Variants of a minibinder against the acetolactate synthase small subunit

The target was the acetolactate synthase small subunit from Lactobacillales.

Target sequence: MLRLIQTKVVNKPGVLNRITQVILKPQYNIDTLTLTGTEDYDVSMITVGISFQNLAEAELLTKQLEKQVDVISATDITEKRFGKY

Starting binder sequence: SNELEEIRVKKVVPVKGRSDKEKNAVVGALVRGSTALAEALGARMEDIPIYVTDEEITLDLVLIRPV

Predicted complex (target, then binder):
């Protein structure tokens, strides 16, 4: 099942690459990965689309991202994205 | 200056028959390459969309810098 996980991160040198590696390390089936800025220059956003076998895997990755240094938040936005994005 | 230059880089990497591990390594390399390129050109990354299919991985990078 496809889930979209959005991670807001502090915009410091190396943070985007490091958090991306946290997302990639479990070797899930990645459908999309997007890195964008925000209106807050100090905050960037990583949105990853992953085809998980079950919701428990998505919840695990989301919680792992929440624990990372320089991560402001990690949220499963799948229902909001497919509702009105 | 209020004028901006867009620098567009498209990359297509064939991955048919590759494992999730191999495809994730390609995604990681594309992210690292995009951030390094932006730094070298004095540009900001406007968007780094990476799309992954069974046949190919596509990067459609847009960089923005002052003229």
């Amino acid at each position: 099942m496809l889930r979209l996980i959005q991670t807001k991160v502090v915009n410091k040198p190396g943070v985007l690459n490091r958090i991306t590696q946290v997302i990639l390390k479990p070797q899930y089936n990645i459908d999309t990965l997007t890195l964008t800025g925000t209106e807050d220059y100090d905050v960037s956003m990583i949105t990853v689309g992953i085809s998980f076998q079950n919701l428990a895997e998505a919840e695990l990755l989301t919680k792992q991202l929440e624990k990372q240094v320089d991560v402001i938040s990690a949220t499963d936005i799948t229902e909001k994205r497919f509702g009105k994005y | 200056s209020n004028e901006l230059e867009e620098i567009r880089v498209k990359k297509v990497v064939p991955v048919k028959g590759r494992s999730d591990k191999e495809k994730n390594a390609v995604v990681g390399a594309l992210v690292r390459g995009s951030t390094a390129l932006a730094e070298a050109l004095g540009a900001r990354m406007e968007d780094i969309p990476i799309y992954v299919t069974d046949e190919e991985i596509t990067l459609d990078l847009v960089l923005i810098r002052p003229v």

All structures and effects on binding described here came from a structure prediction model, and none was measured in a laboratory.

The first step was D20T, in the binder's first helix, and its predicted affinity far exceeded that of the starting design. Asp20 had rested against Asn29 in a target loop, whereas threonine formed a hydrogen bond with that residue. A small, neutral side chain with a hydroxyl probably suited the asparagine amide better than the charged carboxylate had. The mutation was carried forward.

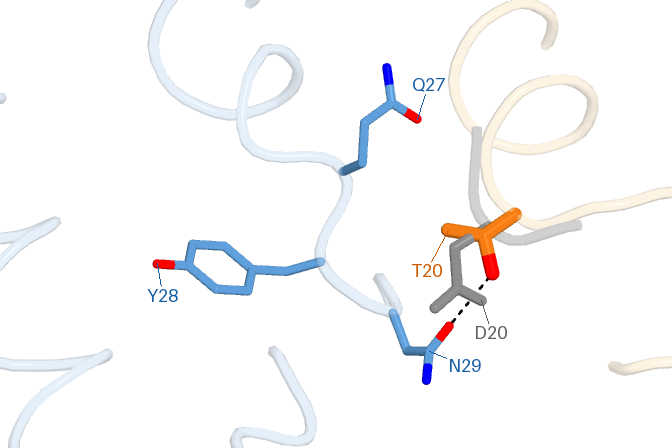
D20T beside target Gln27, Tyr28 and Asn29, with the old side chain in gray, the new one in orange and target residues in blue. Throughout, dashed lines are the polar contacts of just the one model drawn; the discussion ignores those that don't recur across predictions.

Next came V52Y, in the binder's second strand, and predicted affinity worsened sharply. Like valine, tyrosine touched target Ile30 and Asp31 and made a backbone hydrogen bond with Asp31. Elsewhere, binder Thr20 gained contact with target Gln27, but binder Asn24 lost its hydrogen bond to the backbone of target Tyr28, and binder Val27 lost contact with target Leu33. The large ring may have disturbed the seating of the helix. Val52 was kept.

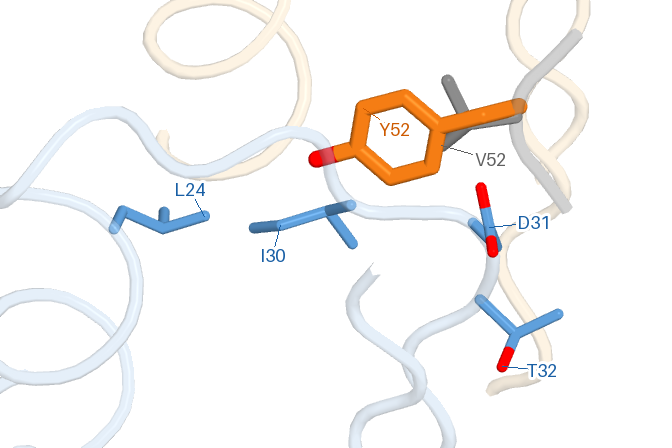
V52Y with target Leu24, Ile30, Asp31 and Thr32.

Once Y51F was introduced in the same strand, the binder was predicted to bind about as tightly as the best design so far. Either ring lay against Thr32 on the target's strand, which suggested that the tyrosine hydroxyl contributed little at this spot. The mutation was not taken up.

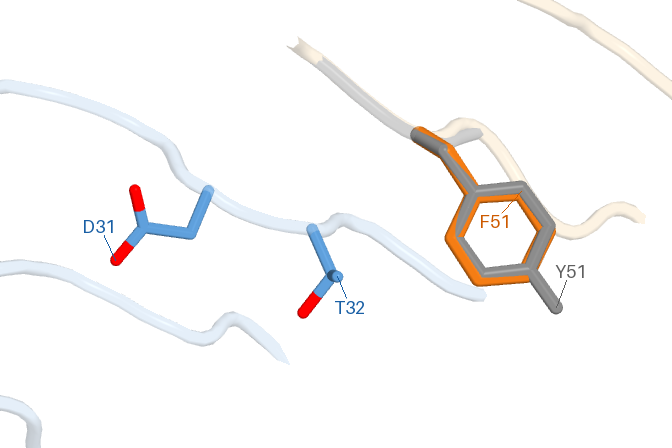
Y51F with target Asp31 and Thr32.

The model estimated that I50M, also in the second strand, diminished binding. Ile50 had paired with target Leu33 through a backbone hydrogen bond, and methionine kept that bond while also packing against Leu33. The contacts therefore did not explain the decline. Isoleucine's natural preference for strands may have played a part, and it stayed in place.

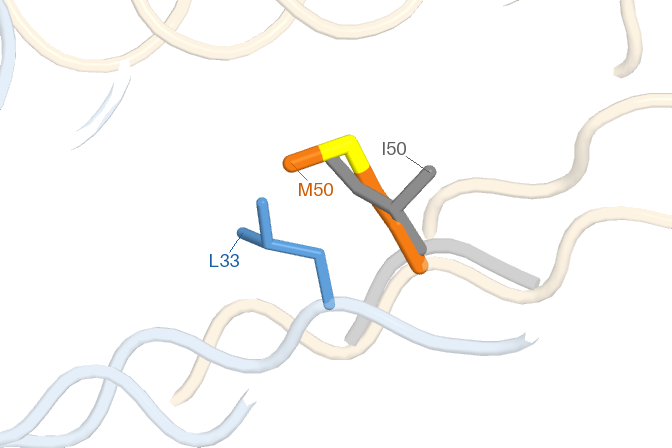
I50M with target Leu33.

The predicted affinity conferred by N24W, in the first helix, trailed far behind that of the best design so far. Binder Asn24 had sat against target Leu24 and hydrogen bonded to the backbone of target Tyr28. With tryptophan, the model could not place the binder reliably, so no new contacts could be read. A bulky indole probably could not stand in for a compact amide so close to the target's loop. Asn24 was retained.

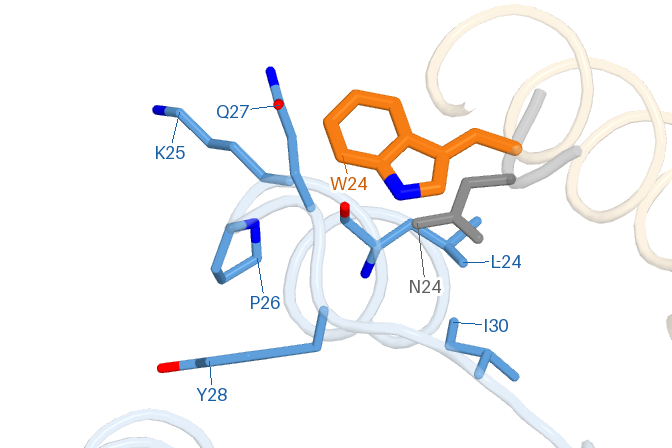
N24W with target Leu24, Lys25, Pro26, Gln27, Tyr28 and Ile30.

The next step, V52H, returned to the second strand, and computed affinity fell steeply. Histidine preserved valine's contacts with target Ile30 and Asp31, including the backbone bond, so no lost interaction accounted for the result. As with tyrosine, a flat ring with polar character may have been a poor substitute for a small, branched side chain that favors strands. The mutation was dropped.

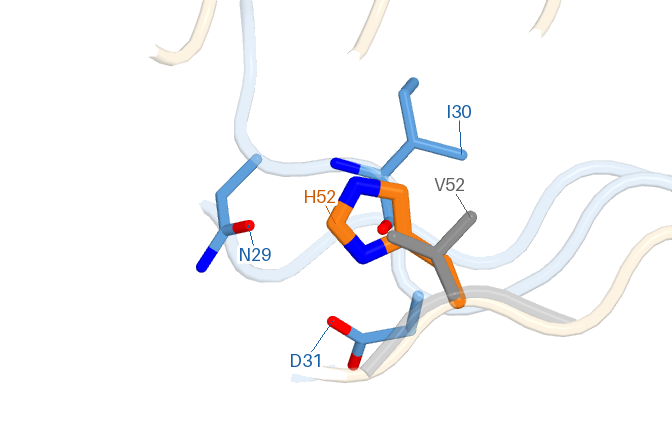
V52H with target Asn29, Ile30 and Asp31.

With V27T in the first helix, the modelled binding became neither tighter nor weaker. Threonine, which has nearly the shape of valine, kept the contacts with target Leu24 and Leu33. Binder Thr20 also reached target Gln27, and binder Asn24 added a hydrogen bond to the backbone of target Leu24, to no net benefit. The position seemed to tolerate a hydroxyl when size was conserved. Val27 remained.

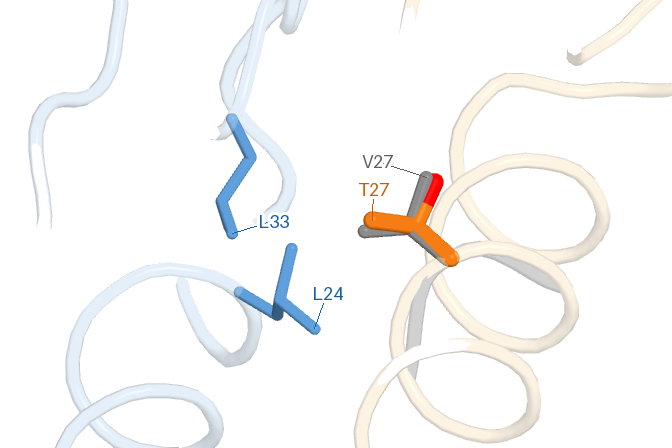
V27T with target Leu24 and Leu33.

By the model's estimate, R32N left binding essentially unchanged. Arg32, in the first helix, had only grazed Asn17 and Gln21 on the target's helix, and the shorter asparagine just brushed Asn17. Neither the reach nor the positive charge of arginine appeared to matter much at this fringe of the interface. The mutation was not carried forward.

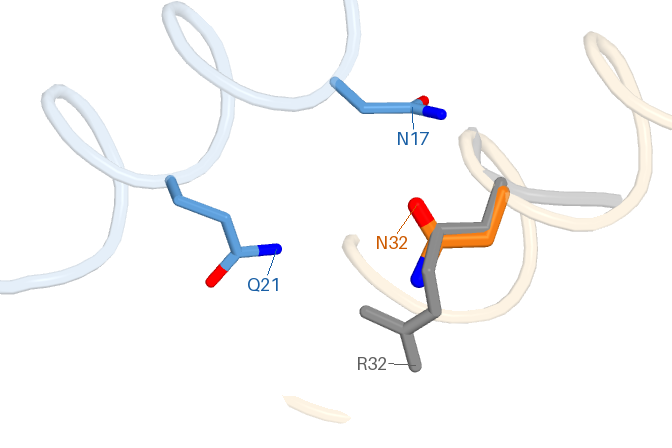
R32N with target Asn17 and Gln21.

The affinity computed for V27Y fell far short of that of the best design so far. Tyrosine kept valine's contacts with target Leu24 and Leu33, and it also touched target Ile30 and hydrogen bonded to its backbone. However, binder Val52 lost both its contact with Ile30 and its backbone bond to target Asp31, while binder Val31 came away from target Leu35. The ring seemed to win its own contacts by crowding the neighboring strand pairing. Val27 was kept.

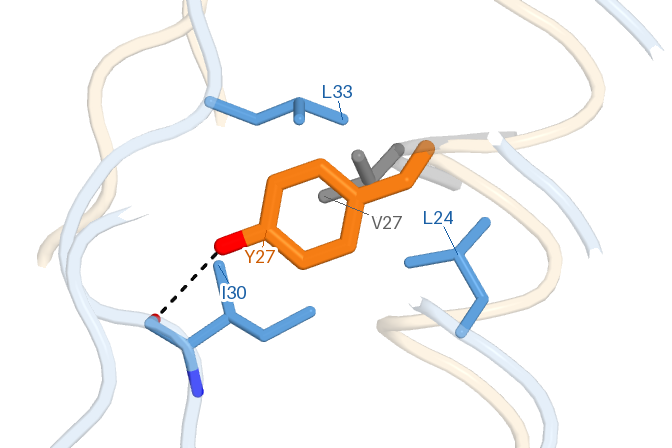
V27Y with target Leu24, Ile30 and Leu33.

I48F followed, in the second strand, and predicted affinity worsened. Phenylalanine maintained isoleucine's packing and backbone bond with target Leu35 and extended to Leu16 on the target's helix. Meanwhile, binder Val27 lost contact with target Leu33. A hydrophobic side chain matched these leucines chemically, but the rigid ring may have fitted only by shifting other parts of the interface. The mutation was set aside.

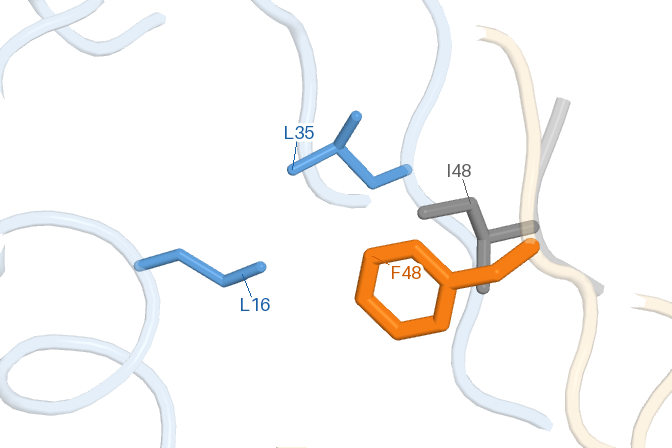
I48F with target Leu16 and Leu35.

Once N24L was introduced, the design was predicted to be a much weaker binder. The model found no dependable arrangement of the complex, as had happened with tryptophan. Leucine is close to asparagine in size, but its side chain cannot hydrogen bond to the backbone of target Tyr28. Together, the two variants suggested that this polar interaction mattered and that bulk alone was not the explanation. Binder Asn24 stayed.

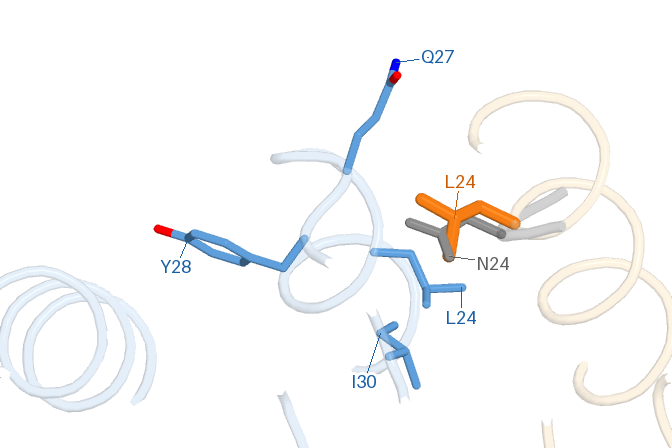
N24L with target Leu24, Gln27, Tyr28 and Ile30.

The model estimated that I50L reduced binding. Leucine held the backbone bond to target Leu33 and added packing against it, while binder Val27 lost its own contact with that residue. As with methionine, extra hydrophobic contact from this position brought no advantage, perhaps because the differently shaped side chain sat awkwardly beside Leu33. Ile50 was retained.

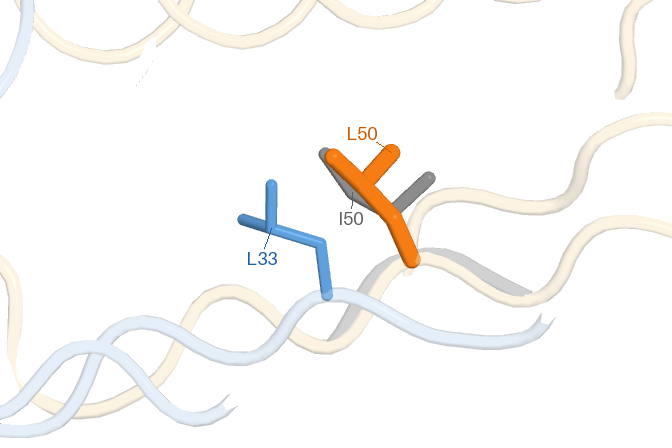
I50L with target Leu33.

The predicted affinity conferred by E39V roughly equalled that of the best design so far. Glu39, farther along the first helix, had made no consistent contact with the target, whereas valine touched target Pro13. This small nonpolar contact may have been too peripheral to matter, or offset by valine's lower preference for helices. The mutation was not adopted.

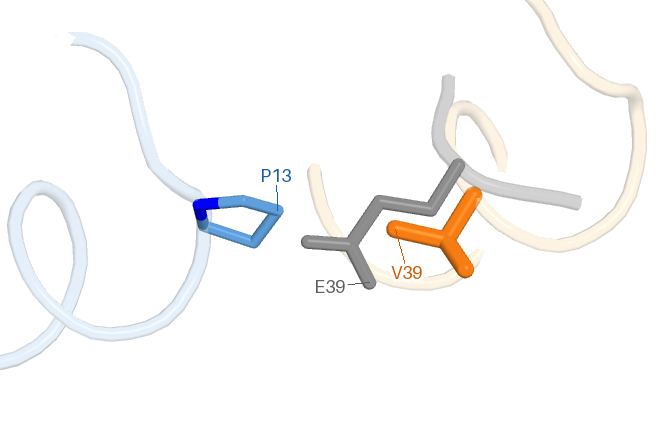
E39V with target Pro13.

The following step was I50H, and computed affinity was maintained. Histidine kept the strand pairing with target Leu33 and made an additional hydrogen bond to that residue's backbone. This bond, which methionine and leucine side chains cannot offer, may have compensated for giving up isoleucine. The position evidently did not require a hydrophobic residue, but Ile50 remained in the design.

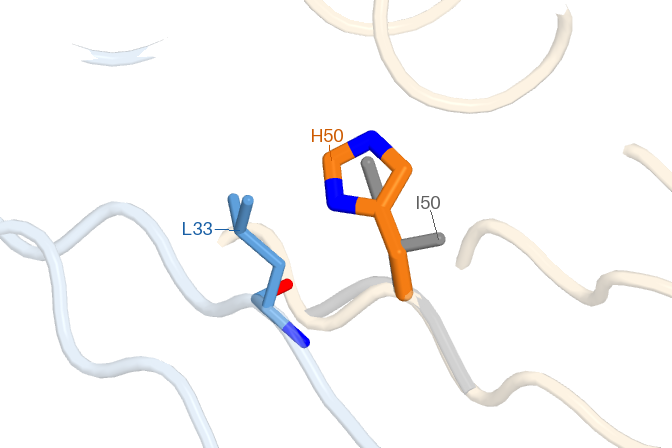
I50H with target Leu33.

With V52W in place, the binder was expected to bind far more weakly. Tryptophan retained valine's interactions with target Ile30 and Asp31 and spread onto target Thr32 and Leu33. In the binder's helix, Thr20 picked up target Gln27, Val27 lost target Leu33, and Asn24 moved its hydrogen bond from the backbone of target Tyr28 to that of target Leu24. Tyrosine, histidine and tryptophan had all fared poorly here, which pointed to a site too confined for a ring. Val52 was kept.

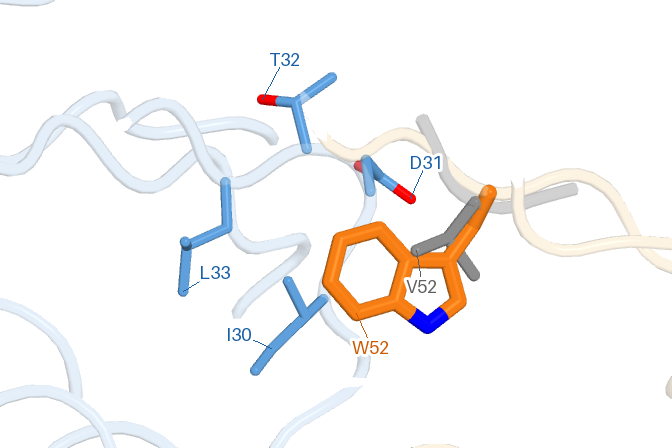
V52W with target Ile30, Asp31, Thr32 and Leu33.

According to the model, G28F did not appreciably change binding. Gly28, in the first helix, had made only glancing contact with target Gln21 and Leu24, and phenylalanine settled against both. There was apparently room for a ring beside the target's helix, though the contacts did not reveal why covering more surface brought no gain. The mutation was left out.

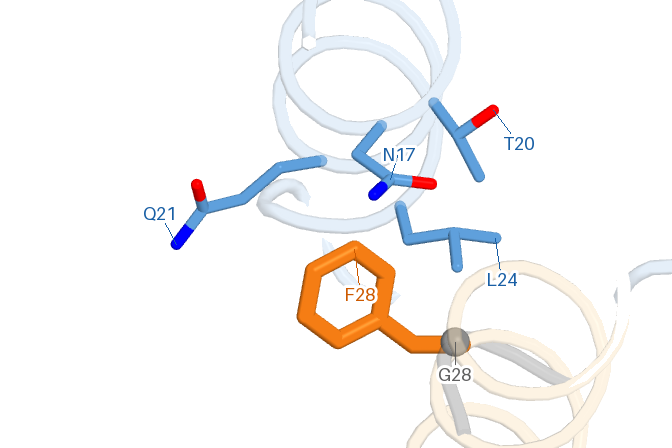
G28F with target Asn17, Thr20, Gln21 and Leu24.

The predicted affinity conferred by I48M exceeded that of the best design so far. Methionine made the same backbone bond and packing contact with target Leu35 as isoleucine had. The visible difference lay nearby, where binder Val31 exchanged target Leu35 for target Leu16. Unlike the rigid phenylalanine, a flexible methionine may have let this hydrophobic cluster settle more comfortably. I48M was carried forward alongside D20T.

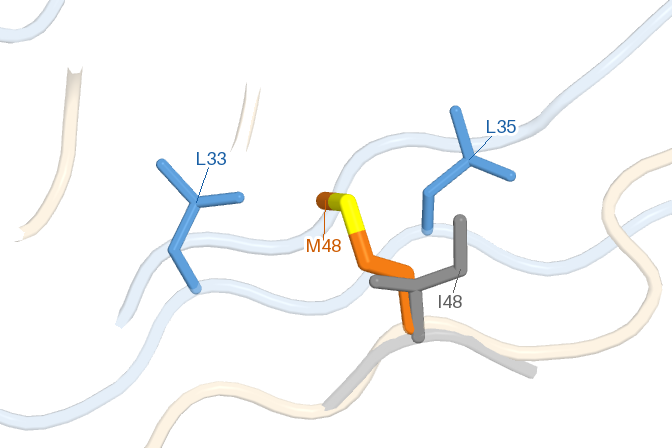
I48M with target Leu33 and Leu35.

V31L was then made in the first helix of that design, and predicted affinity declined. Val31 had touched Leu16 and Thr20 on the target's helix. Leucine kept only the contact with target Thr20, and binder Met45 also lost its hold on target Leu16. The longer side chain probably disrupted the close fit around Leu16, despite being similarly hydrophobic. Val31 was retained.

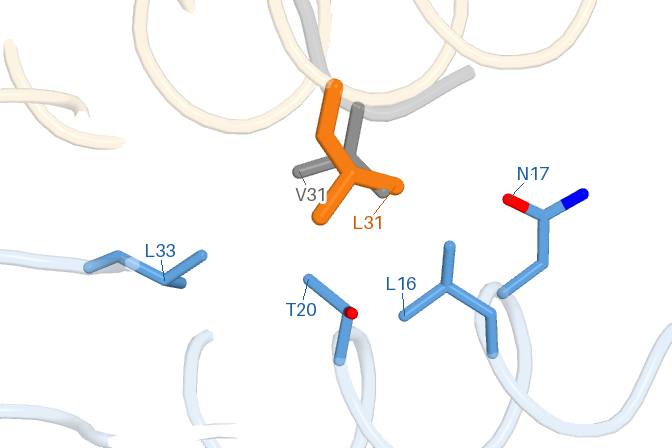
V31L with target Leu16, Asn17, Thr20 and Leu33.

Once P49A was introduced in the second strand, the design became a tighter binder in the prediction. Alanine, like proline, only skimmed target Leu33 and Thr34, and the changes occurred elsewhere. Binder Asn24 gained a hydrogen bond to target Gln27, binder Val31 reached target Asn17, and binder Met48 reached target Leu16, while binder Val27 and Ile50 lost packing against Leu33. Proline restricts the backbone and lacks an amide hydrogen, so replacing it may have let the strand relax against the target. The mutation was kept.

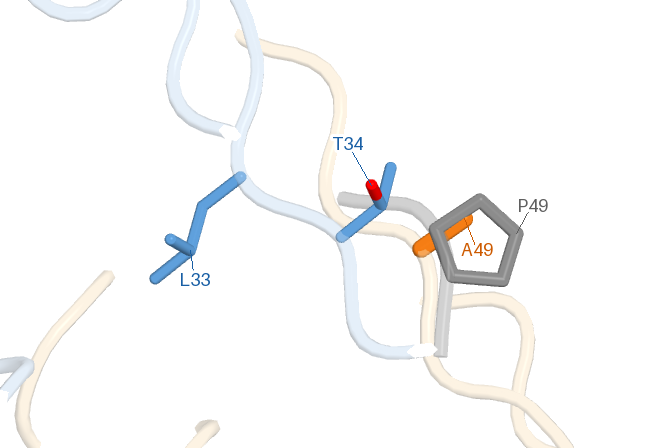
P49A with target Leu33 and Thr34.

The best design overall combined D20T, I48M and P49A. It was predicted to bind far better than the starting design, and its interface was modelled with confidence.

Final binder sequence: SNELEEIRVKKVVPVKGRSTKEKNAVVGALVRGSTALAEALGARMEDMAIYVTDEEITLDLVLIRPV

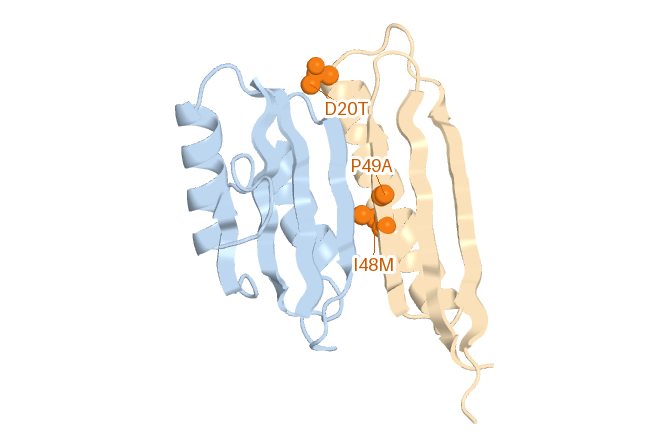
The final complex, with the target in pale blue, the binder in pale orange and the side chains changed by D20T, I48M and P49A as orange spheres.

Taken together, the predictions favored a binder that paired a strand with the target's strand and laid a helix against the adjoining helix and loop. In the final model, binder Glu46, Met48, Ile50 and Val52 made backbone hydrogen bonds with target Gly37, Leu35, Leu33 and Asp31, respectively. Along this binder strand, the preferred residues were flexible, hydrophobic methionine at 48, alanine over proline at 49, isoleucine or histidine at 50, and small, branched valine at 52. Binder Met45 also packed against target Leu16 and Leu35, and binder Arg44 against target Tyr41, though neither was varied.

On the binder's helix, the predictions favored compact hydrogen-bonding side chains facing the target's loop, with threonine at 20 for target Asn29 and asparagine at 24 for target Gln27 and the Tyr28 backbone. Facing the target's leucines, they favored small, branched residues, namely valine or threonine at 27 and valine at 31. Binder positions 28, 32, 39 and 51 tolerated the single replacement tried at each. The predictions argued against rings at binder positions 27, 48 and 52, leucine or tryptophan at 24, leucine at 31, and leucine or methionine at 50. Larger side chains often added contacts without improving predicted binding, and the model generally preferred those that fitted while preserving the strand pairing and the hydrogen bonds to the target's loop.